Shaping a minibinder for an acetyltransferase

The starting design is a 91-residue minibinder that rests its first and third helices against an acetyltransferase.

Target sequence: MKIVPINAATLPIYRDELARLLTDAVTHGASVGYDTLIPHEDAESYFHSLRPALAKGELLLWIARDERGVIGTVQLELCQKPNGRNRAEVQKLLVHSRARRNGVGQALMKALEQSALQQQRGLLYLDTQAGSAAEALYRSLGYRCLGELPDYAAAPDGYYHPTVIYYKRLFAVNQPSRAIAS

Starting design: QSESKEEILERLFRKAKQLIYEIVDNVNENGKFTDSDDDQLRKAFKIAAAFIEVAERSGENSRLLDRVKRYLAALAEIVGDGARAFRFRVQ

The predicted pose of the binder on its target:
Amino acid sequence: MKIVPINAATLPIYRDELARLLTDAVTHGASVGYDTLIPHEDAESYFHSLRPALAKGELLLWIARDERGVIGTVQLELCQKPNGRNRAEVQKLLVHSRARRNGVGQALMKALEQSALQQQRGLLYLDTQAGSAAEALYRSLGYRCLGELPDYAAAPDGYYHPTVIYYKRLFAVNQPSRAIAS
Amino acid sequence: QSESKEEILERLFRKAKQLIYEIVDNVNENGKFTDSDDDQLRKAFKIAAAFIEVAERSGENSRLLDRVKRYLAALAEIVGDGARAFRFRVQ
Repeated sequence: MKIVPINAATLPIYRDELARLLTDAVTHGASVGYDTLIPHEDAESYFHSLRPALAKGELLLWIARDERGVIGTVQLELCQKPNGRNRAEVQKLLVHSRARRNGVGQALMKALEQSALQQQRGLLYLDTQAGSAAEALYRSLGYRCLGELPDYAAAPDGYYHPTVIYYKRLFAVNQPSRAIAS
Repeated sequence: QSESKEEILERLFRKAKQLIYEIVDNVNENGKFTDSDDDQLRKAFKIAAAFIEVAERSGENSRLLDRVKRYLAALAEIVGDGARAFRFRVQ
């Protein structure tokens, strides 16, 4: 298994496989912004639409691949607000149903966190469907549960489900010795 | 023992995918598209053409054929000048 960063220039190569990964996730009940099965073309269009943000460096994208193809992906949205440059949001963590429980999610998140450090982002946050398998992954990686929002998103089964918000501080930005200088 | 058509198609698909992944890895490592990547692109196009010929001659209408066509279209999008040269056969 190899973790590969994807930029605007290389995204077209993986667009088809990313679309298949997204449709696999929705078919298996994942809450990833879609409440029904999506056509392959719409899934491809979603990933293609990420190219401007990738080109600007406002979004980072990784895949996990093996010899058979893409088995996972994750995105990191870098906050562009002047007062929010310390935070970034983890989005669209997907692991193919054929590759679950093989450390794919952990490997993706480790690569994402290393890049977040390089990007000077000390606060990572995300939300995931309450009761999802992803909660155990995030807790094992040191993420803390902030709380739950009820009736947050419709799952592919058509019912609204709560989301759970998780966060992790990679580092503290307010160092006592440096904060004194203001 | 000769390969079945299915075994030939799978081998061609894996080889095309391997070359494509090597291109992506080199672009990521180098931060730019290089002459070596252009050579690998030409190899990937030849393998994709061989795949399509075998699949169409045998009457195969597999999901693999659709995937190979999508890889070829994606490569053409990435390397616009190369795709134009390939399309017009300016070599």

The binder covers a hydrophobic patch around target Pro12, Ile13 and Tyr14, with salt bridges along its edges. All structures and binding effects here are computed, and only experiments could confirm them. Each trial is compared with the parent sequence, the best design so far.

Problem 1. Binder Lys17 hydrogen-bonds to target Arg68's backbone, binder Ile20 touches target Ile13, and binder Arg70 pairs with target Asp16 and Glu44. Would you expect K17E, I20V and R70Y together to destabilise the complex?

Solution. Yes, it is predicted to be less stable. No reliable pose emerges. Losing two positive charges may hurt on this acid-rich surface.

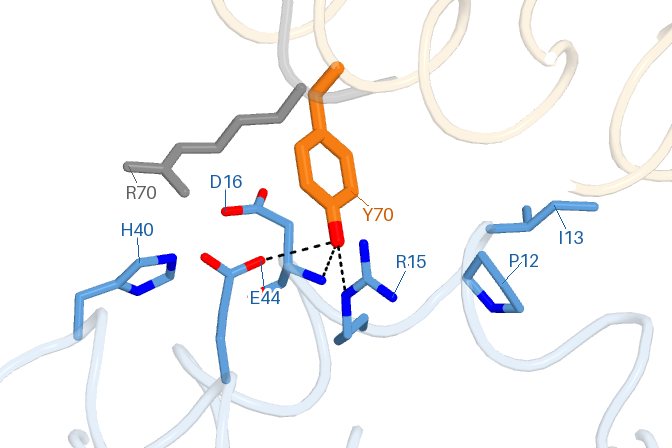
R70Y near target Asp16 and Glu44, with the old side chain gray, the new one orange and target residues blue. Only one of the repeated predictions is pictured each time, with dashes for its possible hydrogen bonds; the text goes by what most predictions agree on, which may be fewer bonds.

Problem 2. Binder Tyr21 lies against target Tyr14 and Arg65 and hydrogen-bonds to target Glu17, while binder Asp66 pairs with target Arg20. Would dropping Y21R with D66S mean missing a better binder?

Solution. No, predicted binding declines sharply. The pose is uncertain, but lost aromatic packing or the lost salt bridge could be responsible.

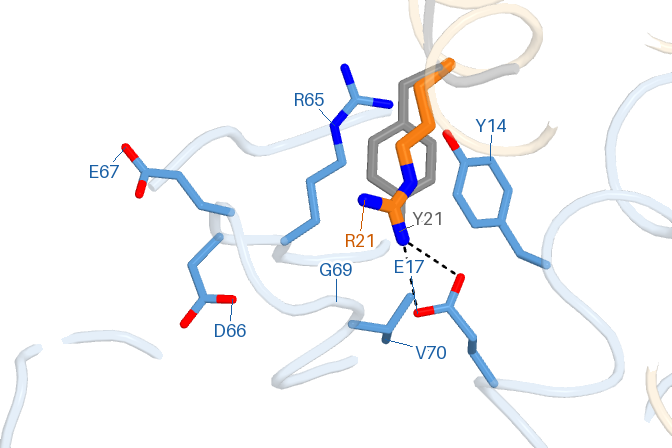
Y21R near target Tyr14, Glu17 and Arg65.

Problem 3. Binder Val27 and Leu75 touch target Thr10 and Ile13 respectively, and binder Arg67 pairs with target Asp16 and Glu17. Does binding go down after V27I, R67E and L75Y?

Solution. Yes, it is predicted to fall. Without a dependable pose, repulsion from the target's acids and crowding by larger side chains are both guesses.

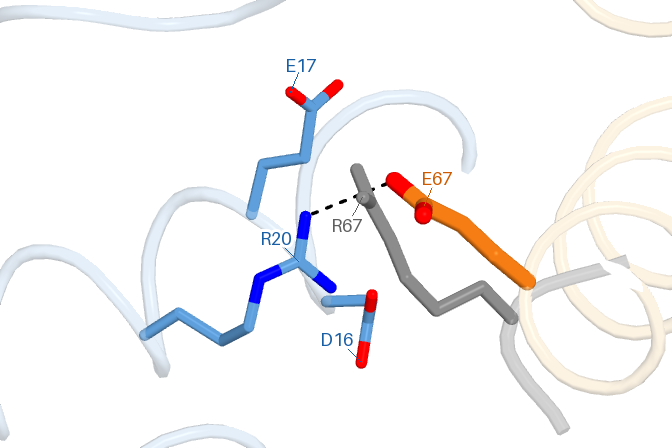
R67E near target Asp16, Glu17 and Arg20.

Problem 4. Binder Val24 nestles against target Thr10, Ile13 and Tyr14, and binder Asn28 hydrogen-bonds to target Pro5's backbone. Up, down or flat: binding after V24I and N28K, with R67E again reversing the charge?

Solution. Far down, in the prediction. The binder cannot be placed reliably. The deeper drop than in trial 3 hints that position 24 or 28 is also sensitive.

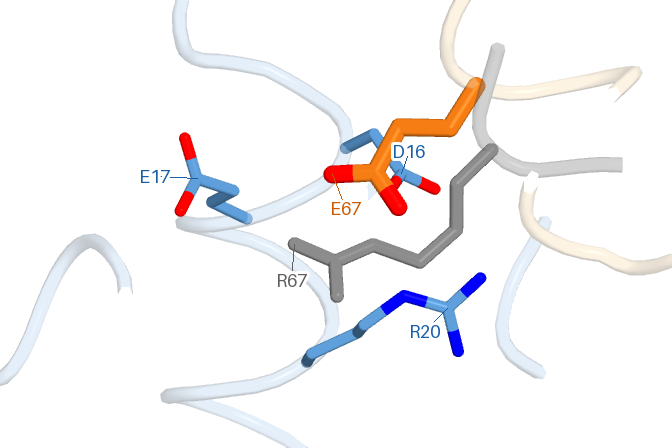
R67E beside target Asp16, Glu17 and Arg20.

Problem 5. Binder Ser2, in a loop, has no lasting target contact. Would you expect S2I to destabilise the complex?

Solution. No, the complex is predicted to be more stable, and S2I joins the parent sequence. The isoleucine also stays clear of the target, so contacts do not explain the gain.

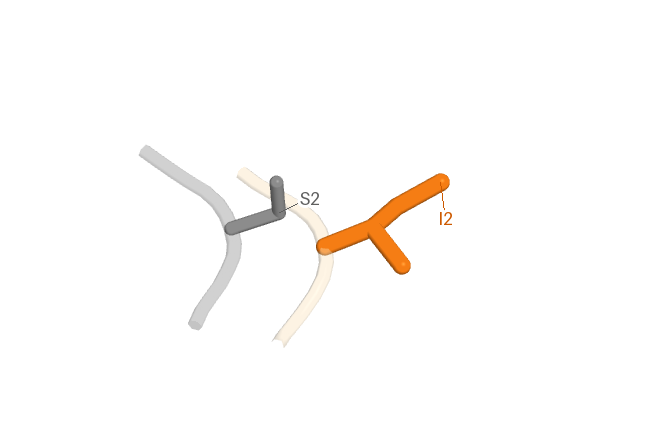
S2I, with no target residue close enough to draw.

Problem 6. Binder Tyr21 and Val24 cover target Tyr14, and binder Ala74 touches target Pro12. Would setting aside Y21T, V24Q and A74V together cost us a better binder?

Solution. No, modelled binding is much weaker. No trustworthy pose remains. Polar replacements plausibly suit the hydrophobic patch poorly, though the larger valine may contribute.

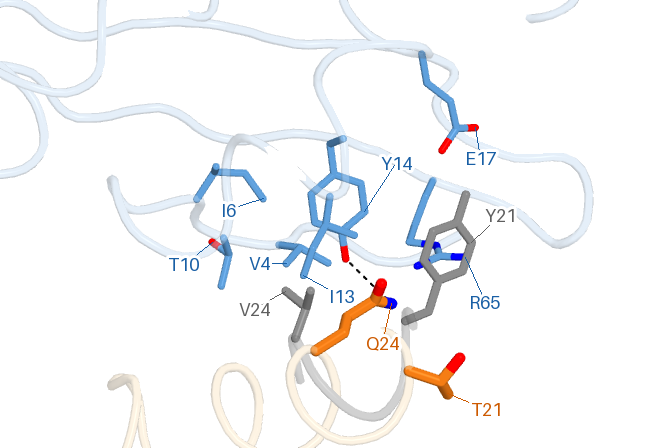
V24Q and Y21T near target Thr10, Ile13 and Tyr14.

Problem 7. Binder Arg70 now pairs with target Glu41 and Glu44, binder Tyr71 hydrogen-bonds to target Glu17, and binder Ala74 meets target Pro12. Do R70Y, Y71H and A74Y together lower binding?

Solution. Yes, predicted binding falls steeply. The pose is unresolved, and two new rings on one helix face may be hard to accommodate.

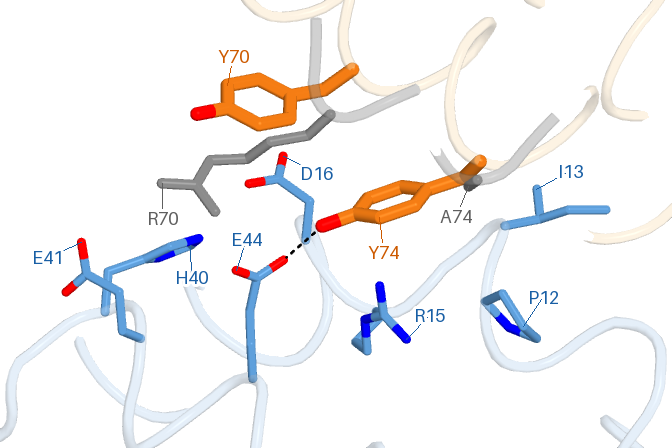
R70Y and A74Y near target Pro12, Asp16 and Glu44.

Problem 8. Binder Arg70 also lies against target Asp16. Up, down or flat: binding after R70Y alone?

Solution. Down, as computed. There is no clear pose, but neutral tyrosine cannot form salt bridges with the target's glutamates. The milder loss suggests that Y71H, A74Y or both add to the damage in trial 7.

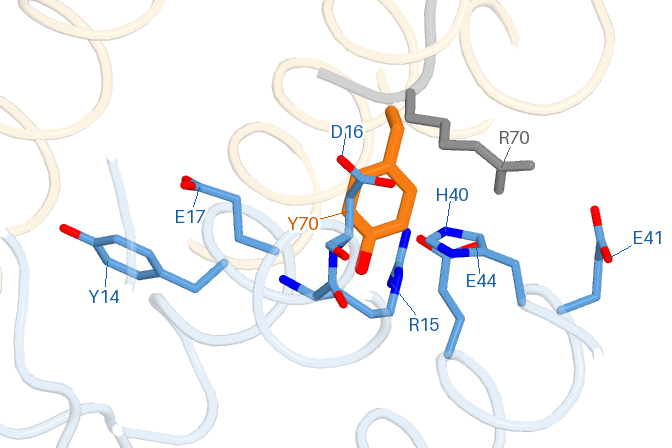
R70Y overlaid on the parent's pose, near target Asp16, Glu41 and Glu44.

Problem 9. Binder Ala74 sets its methyl group against target Pro12. Would you expect A74L to destabilise the complex?

Solution. Yes, a large loss of stability is predicted. The binder finds no convincing pose. Leucine is hydrophobic too, so its size is the likely trouble.

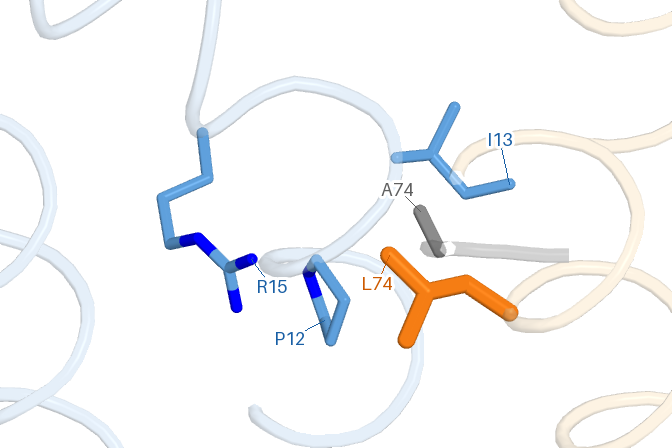
A74L near target Pro12, Ile13 and Arg15.

Problem 10. Binder Arg67 pairs with target Asp16 but also lies against the positive target Arg20. Would discarding R67D mean missing a better binder?

Solution. No, predicted binding declines. The aspartate pairs with target Arg20 but faces the like charge of target Asp16, and binder Arg70 loses its bridge to target Glu44. The new pairing apparently fails to repay those costs.

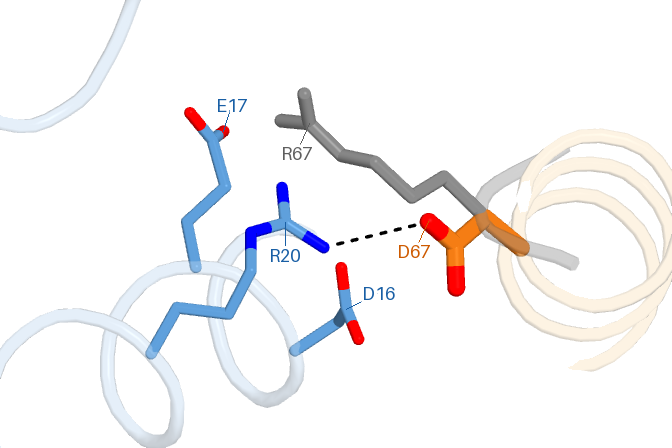
R67D near target Asp16, Glu17 and Arg20.

Problem 11. Binder Arg70 reaches target Glu41 and Glu44. Does binding go down after R70N?

Solution. Yes, it is expected to weaken. Asparagine only grazes target Glu44, and binder Glu77 loses its bridge to target Arg15, despite some new packing elsewhere. Together with R70Y, this suggests that the position needs a long, positive side chain.

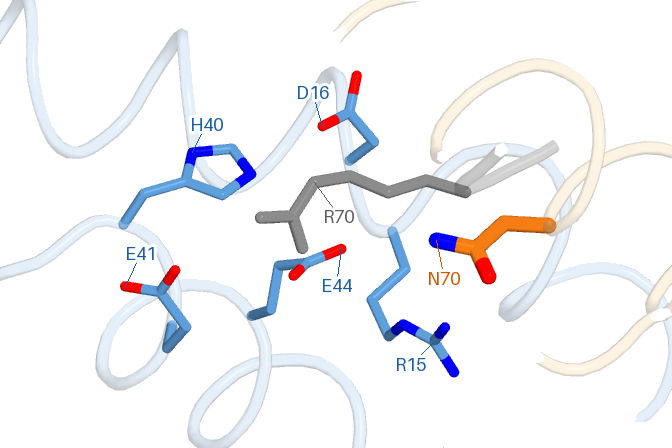
R70N near target Asp16, Glu41 and Glu44.

Problem 12. Binder Arg14 and Asn61 make no regular target contact, while binder Ile78, in a loop, touches target Ile13. Up, down or flat: binding after R14L, N61V and I78P?

Solution. Up, in the prediction, and all three enter the parent sequence. Binder Leu14 settles against target Arg68, while binder Val61 and Pro78 make no lasting contact. The pose shifts: binder Phe13 and Lys17 engage target Asp16, and binder Glu10 pairs with target Arg20. These gains may outweigh the hydrogen bonds lost by binder Lys17 and Tyr21, but no single substitution can be credited.

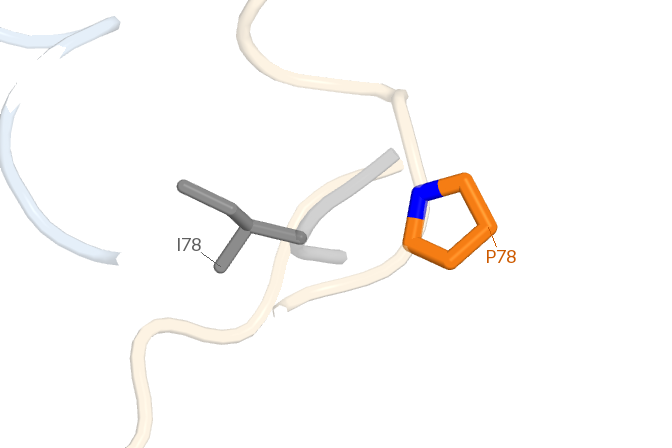
I78P, with the old binder overlaid on the new pose and no target residue close enough to draw.

Problem 13. Neither Ile23, in the binder's first helix, nor its loop residue Gly82 holds a target contact. Would you expect I23V with G82Y to destabilise the complex?

Solution. No, predicted stability rises, and both are carried forward. Binder Tyr82 rests on target Thr10, and binder Arg67 gains packing against target Arg20, while binder Val23 stays out of contact. The ring may usefully extend the interface, though it is not tested alone.

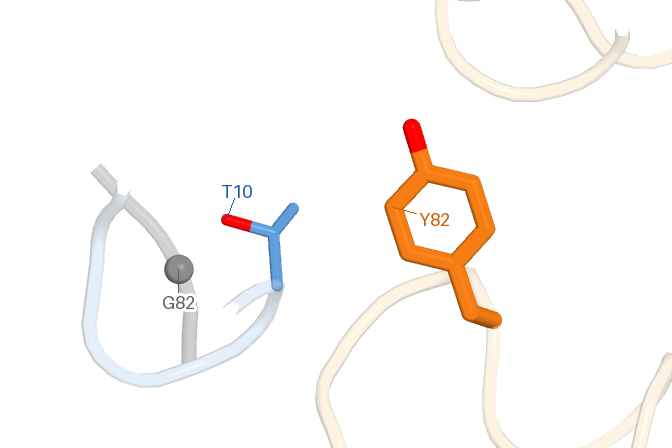
G82Y near target Thr10, with the old binder overlaid on the new pose.

Problem 14. Binder Tyr71 now lies on target Ile13 and Asp16, hydrogen-bonding to the former's backbone. Binder Ala74 grazes target Pro12 and Arg15, and binder Glu60 has no stable contact. Would dropping E60K, Y71R and A74K together mean missing a better binder?

Solution. No, computed binding is far weaker. Binder Arg71 and Lys74 pair with target Asp16 and Glu44 respectively, while binder Lys60 stays unengaged. But the pose shifts, the new arginine nears target Arg20 and leaves target Ile13, and binder Lys17 and Arg67 lose their bridges to target Asp16. The added charges seem to displace better contacts.

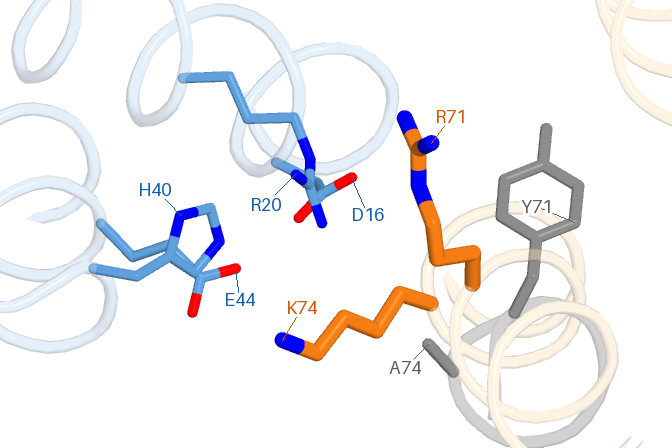
Y71R and A74K near target Asp16, Arg20 and Glu44, with the old binder overlaid on the new pose.

Problem 15. Binder Arg70 pairs with target Glu44, binder Tyr71 covers target Ile13, and binder Val79 touches target Ala9 and Pro12. Does binding fall after R70T, Y71R and V79F?

Solution. Yes, a steep fall is predicted. The pose is undetermined, but losing the long arginine and the tyrosine ring fits earlier declines.

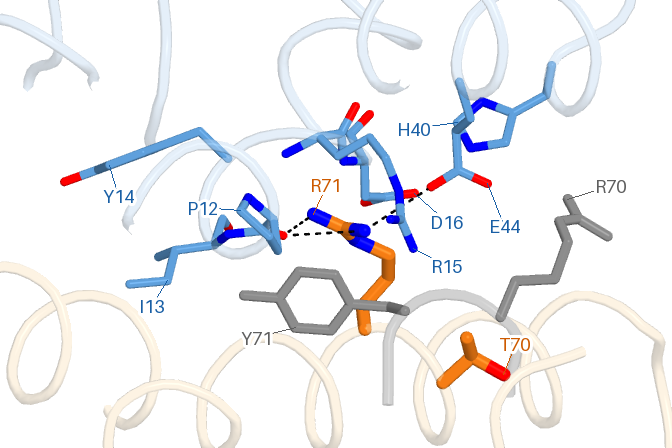
Y71R and R70T near target Ile13, Asp16 and Glu44.

Problem 16. Binder Lys17 pairs with target Asp16 and Glu17, and binder Ala74 skims target Pro12 and Arg15. Up, down or flat: binding after K17M with A74K?

Solution. Far down, as modelled. No credible pose appears. Methionine gives up the salt bridges, and lysine may overfill position 74.

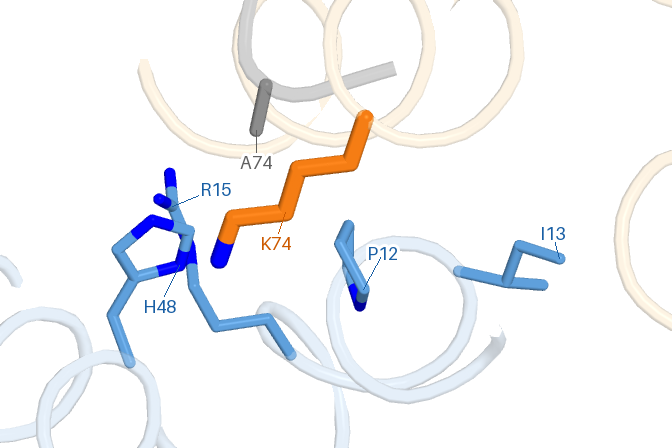
A74K overlaid on the parent's pose, near target Pro12, Ile13 and Arg15.

The best design comes from trial 13 and carries S2I, R14L, I23V, N61V, I78P and G82Y. It is predicted to bind far better than the starting design, with a confidently modelled interface.

Final design: QIESKEEILERLFLKAKQLIYEVVDNVNENGKFTDSDDDQLRKAFKIAAAFIEVAERSGEVSRLLDRVKRYLAALAEPVGDYARAFRFRVQ

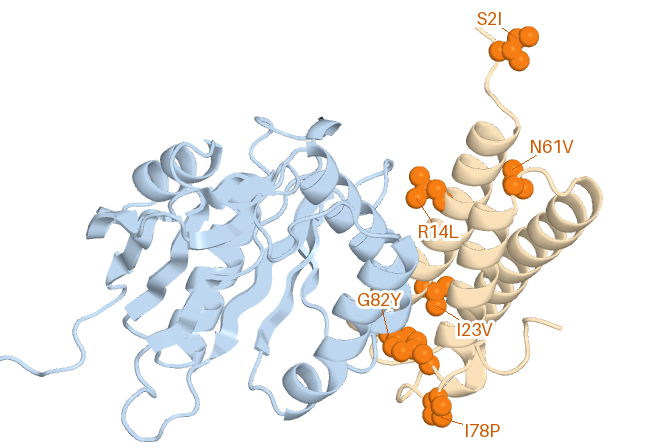
The final complex, with the target pale blue, the binder pale orange and side chains changed from the start as orange spheres.

The predictions favor hydrophobic and aromatic cover over target Pro12, Ile13 and Tyr14, supplied by binder Tyr21, Val24, Tyr71, Leu75, Val79 and Phe86. Binder Leu14 and Tyr82 extend the packing, though support for all these positions comes from modelled contacts or combined substitutions.

Around that patch, the predictions favor long, positive side chains at binder positions 17, 67 and 70, facing target Asp16, Glu17 and Glu44. Single substitutions support both arginines. Binder Asp25 and Glu77 supply negative partners for target Lys2, Arg65 and Arg51.

The models argue against an acid at binder position 67, a neutral residue at 70, polar replacements over the hydrophobic patch, and bulk at 74, where every variant larger than alanine is predicted to bind much more weakly.